Editing a nanobody against a bacterial SUI1 domain-containing protein

The target is a bacterial SUI1 domain-containing protein: MSKQKKQRYEGIVYSTDSSFSYEEGLNLETDTLPNEKQRLKVLLDRKSRKGKVVTVVEGFVGKDSDLQELAKLLKQKCGVGGSAKEGEILIQGDFKQKVFDILISGGYSVKQVGG

The starting nanobody, numbered sequentially along its chain: QVQLVESGGGLVQAGGSLRLSCAASGLTDGPSQTAWFRRAPGKEREFVAAILEIPPRTYYADSVKGRFTISRDHAKNTVSLQMNSLRPEDTAVYYCAASRRGYSSLYELESIYEYWGQGTRVTVSA

Predicted starting complex, target first:
């Protein structure tokens, strides 16, 4: 009610209504796009990783839990460490081609970037 | 050539269980997505369950959730459908279908599946 429209201000919010939650983002993780709607890029990063080569997957749109699950699978299939956050997955080492092939088989649209 | 061969169908009483298997051959790394569809007498073929490899996901028709479980055995390159608490309305020919590519939002569409088995009959008696 008050959050929605009557308010101006509600405690529940105690103060502001329907329009307010979207600015906070608290309950609104971006829904994960289906695999076939993702537009991913796979590239190597050699400079910003303490001189180590890292394979980077960019462009994932969706919930962080789904990103972490994809990252876990890529790490397992490549046999190495890595991390993920903010729509990006890092896989230690030069696995650009292998990661590309795995993602293609999963139905993602993927581009390899750089050499 | 890619071939899918279903097994495990048969006659069972209501409340019973059956396990269907789908063996795939001719795909180097196996399918990326496998599904079961069924056709009951007098009806159109309908989606039952699917398993996606990347990322790992399973999907079920509402009518079978909680009773059926789809799973994959990578060593044998087979996908199974464990069917528990069977009801007479589960009587159908069950078909295995597979695609080399994953489709996480289109898993119910028959057109995404490139390969189909011949079907195995399941009859559930009252």
């Amino acid at each position: 009610m008050s959050k929605q429209k009557k308010q101006r201000y509600e405690g529940i919010v105690y103060s502001t209504d329907s329009s307010f939650s979207y600015e906070e983002g608290l309950n609104l993780e971006t829904d994960t796009l289906p695999n076939e709607k993702q537009r991913l890029k796979v590239l190597l990063d050699r400079k910003s990783r303490k001189g180590k080569v890292v394979t980077v997957v960019e462009g994932f749109v969706g919930k962080d839990s789904d990103l972490q699950e994809l990252a876990k699978l890529l790490k397992q299939k490549c046999g190495v460490g890595g991390s993920a956050k903010e729509g990006e997955i890092l896989i230690q080492g030069d696995f650009k081609q292998k990661v590309f092939d795995i993602l293609i088989s999963g139905g993602y649209s993927v581009k390899q970037v750089g050499g | 050539q890619v071939q899918l061969v279903e097994s495990g169908g048969g006659l069972v009483q209501a409340g019973g269980s059956l396990r269907l298997s789908c063996a795939a051959s001719g795909l180097t790394d196996g399918p990326s997505q496998t599904a079961w569809f069924r056709r009951a007498p007098g009806k159109e073929r309908e989606f039952v369950a699917a398993i996606l490899e990347i990322p790992p996901r399973t999907y079920y028709a509402d009518s079978v959730k909680g009773r059926f479980t789809i799973s994959r055995d990578h060593a044998k390159n087979t996908v199974s459908l464990q069917m528990n608490s069977l009801r007479p309305e589960d009587t159908a020919v069950y078909y295995c279908a597979a695609s080399r590519r994953g489709y996480s939002s289109l898993y119910e569409l028959e057109s995404i599946y490139e390969y189909w088995g011949q079907g195995t009959r399941v009859t559930v008696s009252a």

All structures and binding effects here are computed rather than measured, and may be mistaken.

The first trial is p.Leu106Glu in the binder's CDR3, where the leucine only grazes target Glu36. The predicted effect on binding is positive, and the edit joins the parent sequence. The new glutamate sits near Glu36, where like charges should repel, so the contacts do not explain the gain.

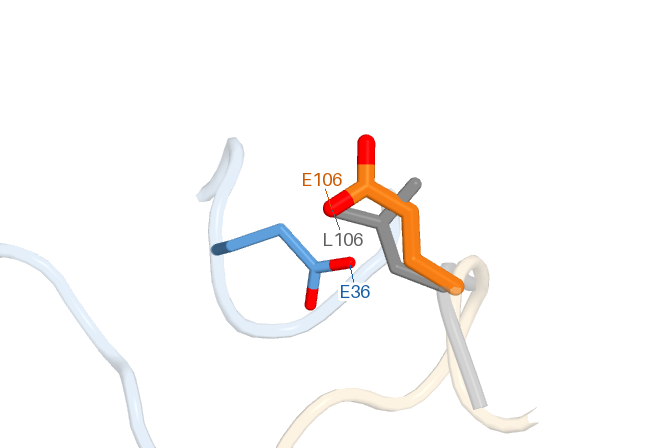
Binder edit p.Leu106Glu beside target Glu36, with the old side chain gray, the new one orange and target residues blue. Throughout, dashed lines are the polar contacts of just the one model drawn; the text goes by what most predictions agree on, which may be fewer bonds.

Next, p.Gly102Tyr replaces a CDR3 glycine whose backbone hydrogen-bonds to that of target Ser105. If you make this edit, predicted binding goes down sharply. The variant cannot be placed reliably, perhaps because such closely paired backbones leave no room for a ring.

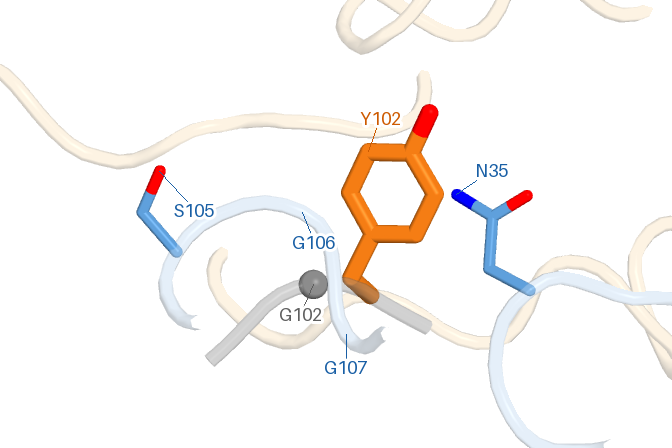
Edit p.Gly102Tyr with target Asn35, Ser105, Gly106 and Gly107.

In p.Arg101Thr + p.Tyr103Leu, both neighbors of that glycine change. Arg101 lies against target Gly107 and hydrogen-bonds to its backbone, while Tyr103 brushes target Glu36. This variant is expected to bind far less tightly than the parent sequence. No dependable pose emerges. Threonine may lack the arginine's reach, but the two effects cannot be separated.

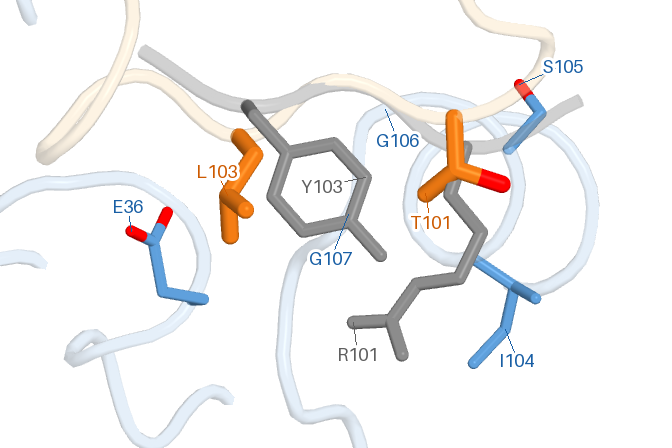
Edits p.Arg101Thr + p.Tyr103Leu with target Glu36 and Ile104 through Gly107.

With p.Gly102Gln, the glycine paired with the backbone of target Ser105 takes a flexible side chain. Modelled binding drops. Gln102 keeps the backbone bond and rests against target Gly106, and binder Ile54 gains contact with target Ser105, but binder Ser32, Arg101 and Ser104 lose hydrogen bonds to the target backbone. A side chain here probably shifts the surrounding fit, glutamine less drastically than tyrosine.

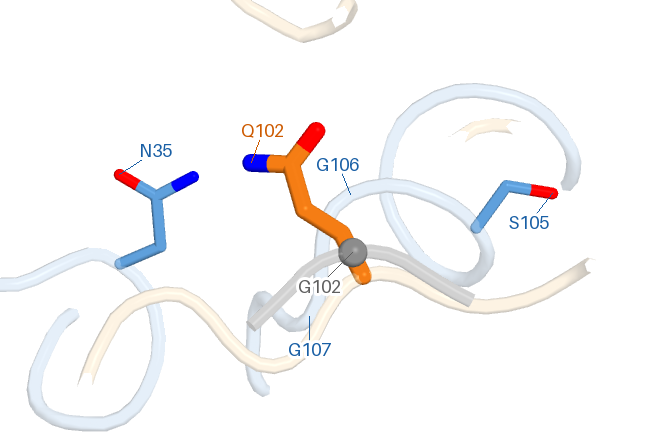
Edit p.Gly102Gln with target Asn35 and Ser105 through Gly107, the old binder overlaid on the new pose.

The pair p.Ile54Leu + p.Arg100Glu spans two loops. In CDR2, Ile54 nestles among target Leu73, Lys77, Ile102 and Gly106, its backbone hydrogen-bonded to target Asn35. In CDR3, Arg100 scarcely reaches target Ser105. The computed effect on binding is strongly negative. The docking becomes uncertain, and this trial alone cannot distinguish altered packing from the charge reversal.

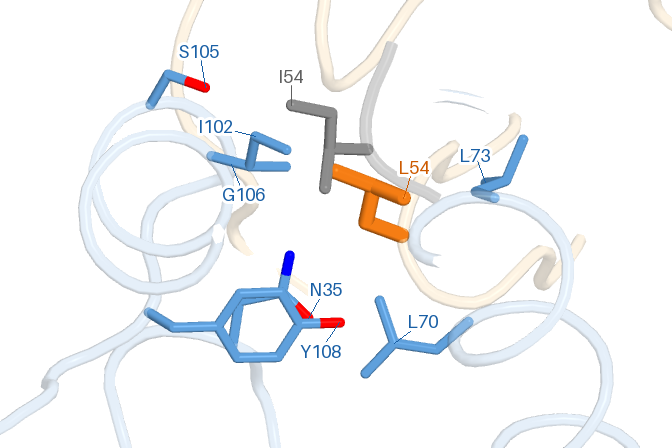
Edit p.Ile54Leu with target Asn35, Leu70, Leu73, Ile102 and Gly106.

In p.Ile54Trp + p.Ser104Thr, the same packed isoleucine changes along with CDR3 Ser104, which hydrogen-bonds to both the backbone and side chain of target Asn35 and, through its own backbone, to target Glu36. With both edits, predicted binding falls steeply. There is no reliable complex to inspect. Both replacements add bulk, so crowding at either site is plausible.

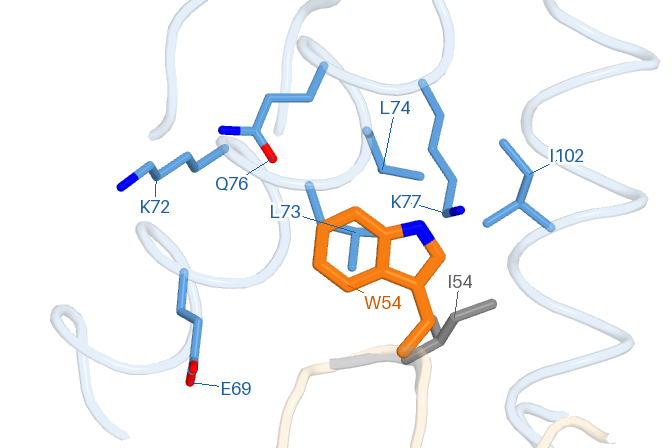
Edit p.Ile54Trp overlaid on the earlier pose, with target Leu73, Lys77 and Ile102.

The trial p.Pro56Val + p.Glu108Pro removes a CDR2 proline resting on target Leu73 and adds one at a CDR3 position with no persistent target contact. The variant is predicted to bind much less tightly than the parent sequence. Neither new residue holds a contact, and binder Ser104 loses a hydrogen bond to target Asn35. Proline restricts the backbone, so either edit could reshape its loop.

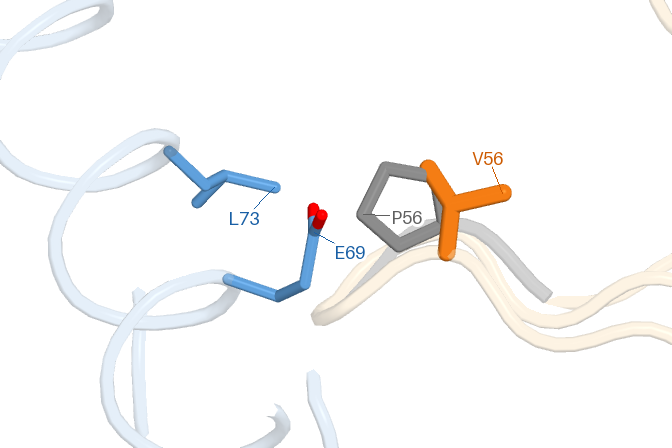
Edit p.Pro56Val with target Glu69 and Leu73.

Now p.Ile54Leu comes alone, at the position touching target Leu73, Lys77, Ile102 and Gly106. Modelled binding drops heavily. Again no convincing pose forms, so this edit is damaging even with binder Arg100 intact. Leucine matches isoleucine in size and hydrophobicity, which suggests that this patch is sensitive to where the side chain branches.

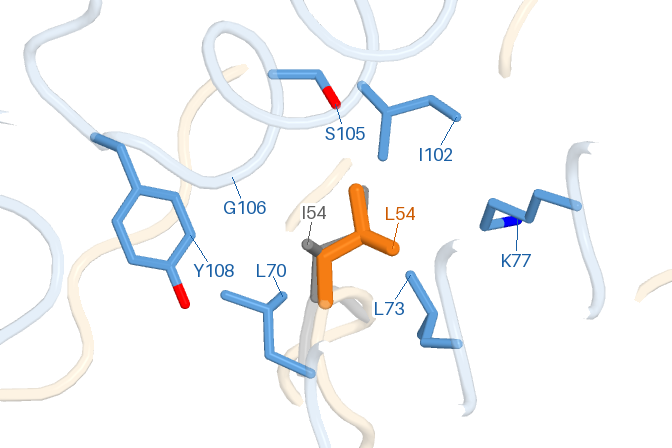
Edit p.Ile54Leu overlaid on the earlier pose, with target Leu73, Lys77, Ile102 and Gly106.

The edit p.Ser104Gly strips the side chain from the serine bonded to target Asn35 and Glu36. Its predicted effect on binding is severely negative. The binder finds no well-defined position, probably because the hydroxyl's hydrogen bonding is gone, though glycine may also loosen the loop.

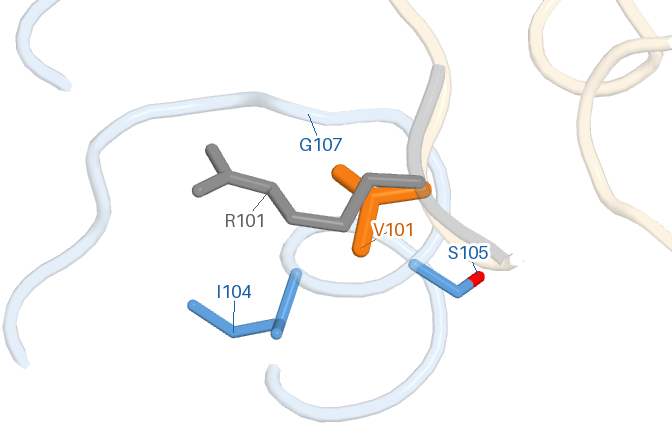
Edit p.Arg101Val with target Ile104, Ser105 and Gly107, the old binder overlaid on the new pose.

That serine trial actually follows p.Arg57Asn + p.Arg101Val, made from the same parent sequence. CDR2 Arg57 forms salt bridges with target Asp66 and Glu69, and Arg101 holds target Gly107. If you replace both arginines, predicted binding goes far down. Asn57 makes no lasting contact, and Val101 only skims target Ile104, Ser105 and Gly107. Both side chains seem too short, though their shares of the loss are unknown.

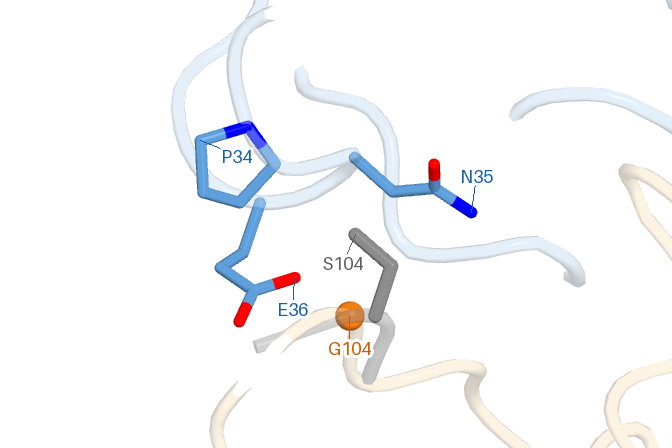
Edit p.Ser104Gly overlaid on the earlier pose, with target Pro34, Asn35 and Glu36.

With p.Glu53Ile + p.Ile54Met, adjacent CDR2 residues change. Glu53 lightly touches target Leu73 and Lys77, against which Ile54 sits closely. This variant is expected to bind far more weakly than the parent sequence. Its placement is unresolved. Unbranched methionine may miss the isoleucine's fit, but losing the glutamate could matter too.

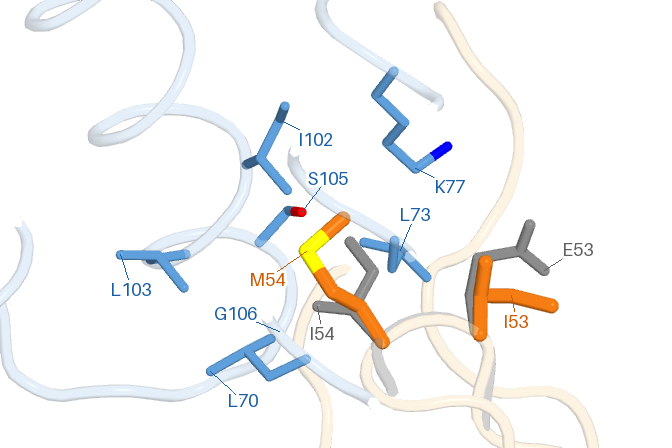
Edits p.Glu53Ile + p.Ile54Met overlaid on the earlier pose, with target Leu73, Lys77 and Ile102.

The edit p.Leu52Asn makes polar a CDR2 residue that has only glancing contact with target Asn35. Computed binding drops sharply. Asn52 remains just as peripheral and binder Ile54 gains contact with target Ser105, but binder Arg101 and Ser104 lose hydrogen bonds to target Gly107 and Asn35, respectively. The leucine may therefore help support the binding loops.

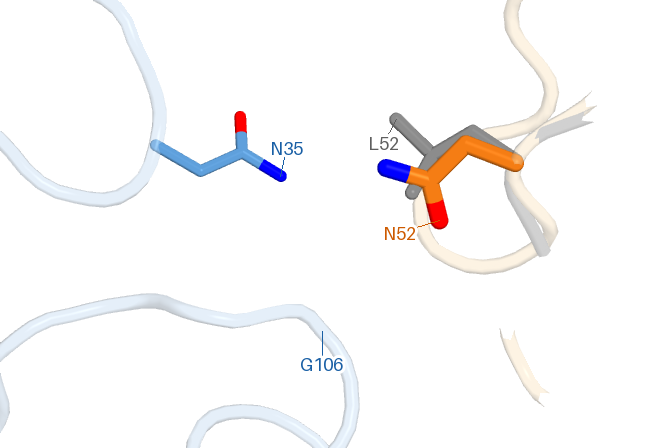
Edit p.Leu52Asn with target Asn35 and Gly106.

In p.Arg101Tyr + p.Ser104Arg, CDR3 exchanges the arginine on target Gly107 and the serine on target Asn35 and Glu36. The predicted effect on binding is strongly negative. No trustworthy pose results. Arginine is unlikely to reproduce the serine's short-range hydrogen bonds, although the tyrosine may contribute.

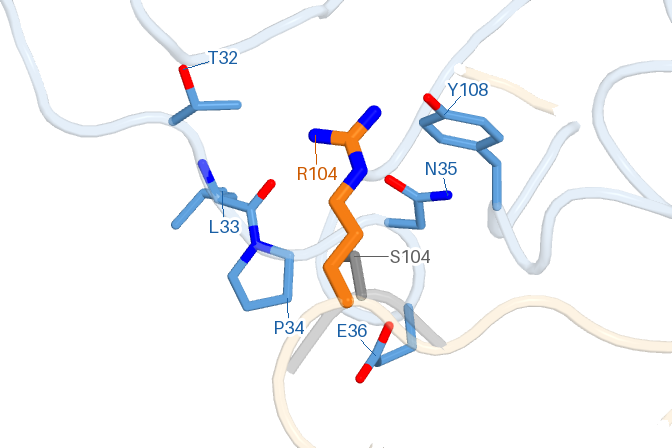
Edit p.Ser104Arg overlaid on the earlier pose, with target Thr32 through Glu36 and Tyr108.

The pair p.Arg101Pro + p.Gly102Tyr alters the CDR3 stretch bonded to the backbones of target Gly107 and Ser105. If you make these edits, modelled binding goes down greatly. The complex is poorly defined, as with this tyrosine alone, so the proline's own effect remains unknown.

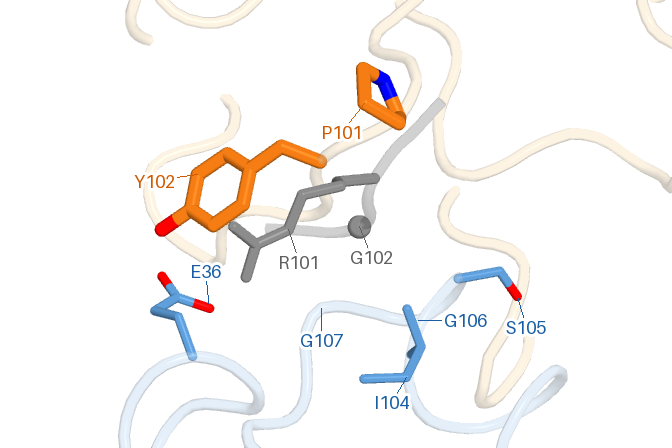
Edits p.Arg101Pro + p.Gly102Tyr overlaid on the earlier pose, with target Glu36 and Ile104 through Gly107.

The trial p.Arg57Trp + p.Tyr103Arg replaces the arginine bridging target Asp66 and Glu69 and the tyrosine brushing target Glu36. The variant is predicted to bind more tightly than the parent sequence, and both edits are kept. Trp57 lies against Asp66 and hydrogen-bonds to Glu69, which binder Pro56 now also contacts, while Arg103 grazes target Glu36 and Gly106. Binder Arg101 loses its bond to target Gly107, and binder Glu106 is no longer close to Glu36. Tryptophan's broad ring and NH donor may make up for the salt bridges, and Arg103 may ease the local negative charge, but neither edit is tested alone.

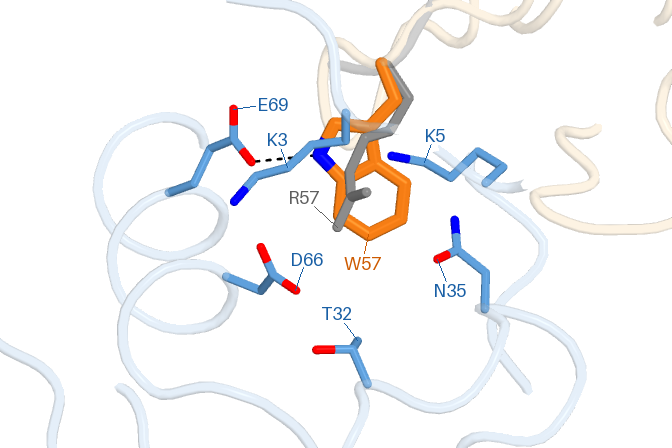
Edit p.Arg57Trp with target Asp66 and Glu69, the old binder overlaid on the new pose.

The best design overall carries p.Arg57Trp + p.Tyr103Arg + p.Leu106Glu: QVQLVESGGGLVQAGGSLRLSCAASGLTDGPSQTAWFRRAPGKEREFVAAILEIPPWTYYADSVKGRFTISRDHAKNTVSLQMNSLRPEDTAVYYCAASRRGRSSEYELESIYEYWGQGTRVTVSA

It is predicted to bind far better than the starting nanobody, with moderate confidence in the interface.

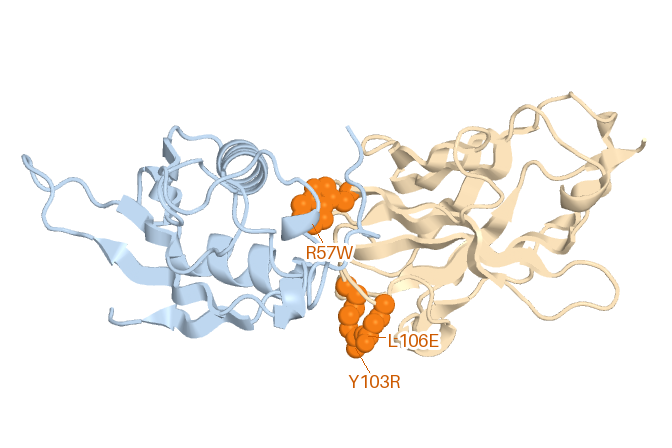
The final complex, target pale blue and binder pale orange, with side chains that differ from the start as orange spheres.

In CDR2, the predictions favor isoleucine at position 54, fitted against target Leu73, Lys77, Ile102 and Gly106, with Leu52 as likely support. The best design also retains Pro56 and Glu53, the latter now salt-bridged to target Lys77. Position 57 appears to need a large hydrogen-bond donor, tryptophan or arginine, that reaches target Asp66 and Glu69.

In CDR3, they favor Gly102 against the backbone of target Ser105, which CDR1 Ser32 also engages, and the small hydroxyl side chain of Ser104 at target Asn35. Binder Ser105 meets target Pro34 and Glu36, while the long Arg101 lies on target Gly107 and now bonds to the backbone of target Tyr108. Peripheral binder positions 103 and 106 accept charged residues. The changes to avoid in the binder, on these predictions, are added bulk at 102, loss of the serine at 104, asparagine at 52 and even a conservative reshaping of Ile54.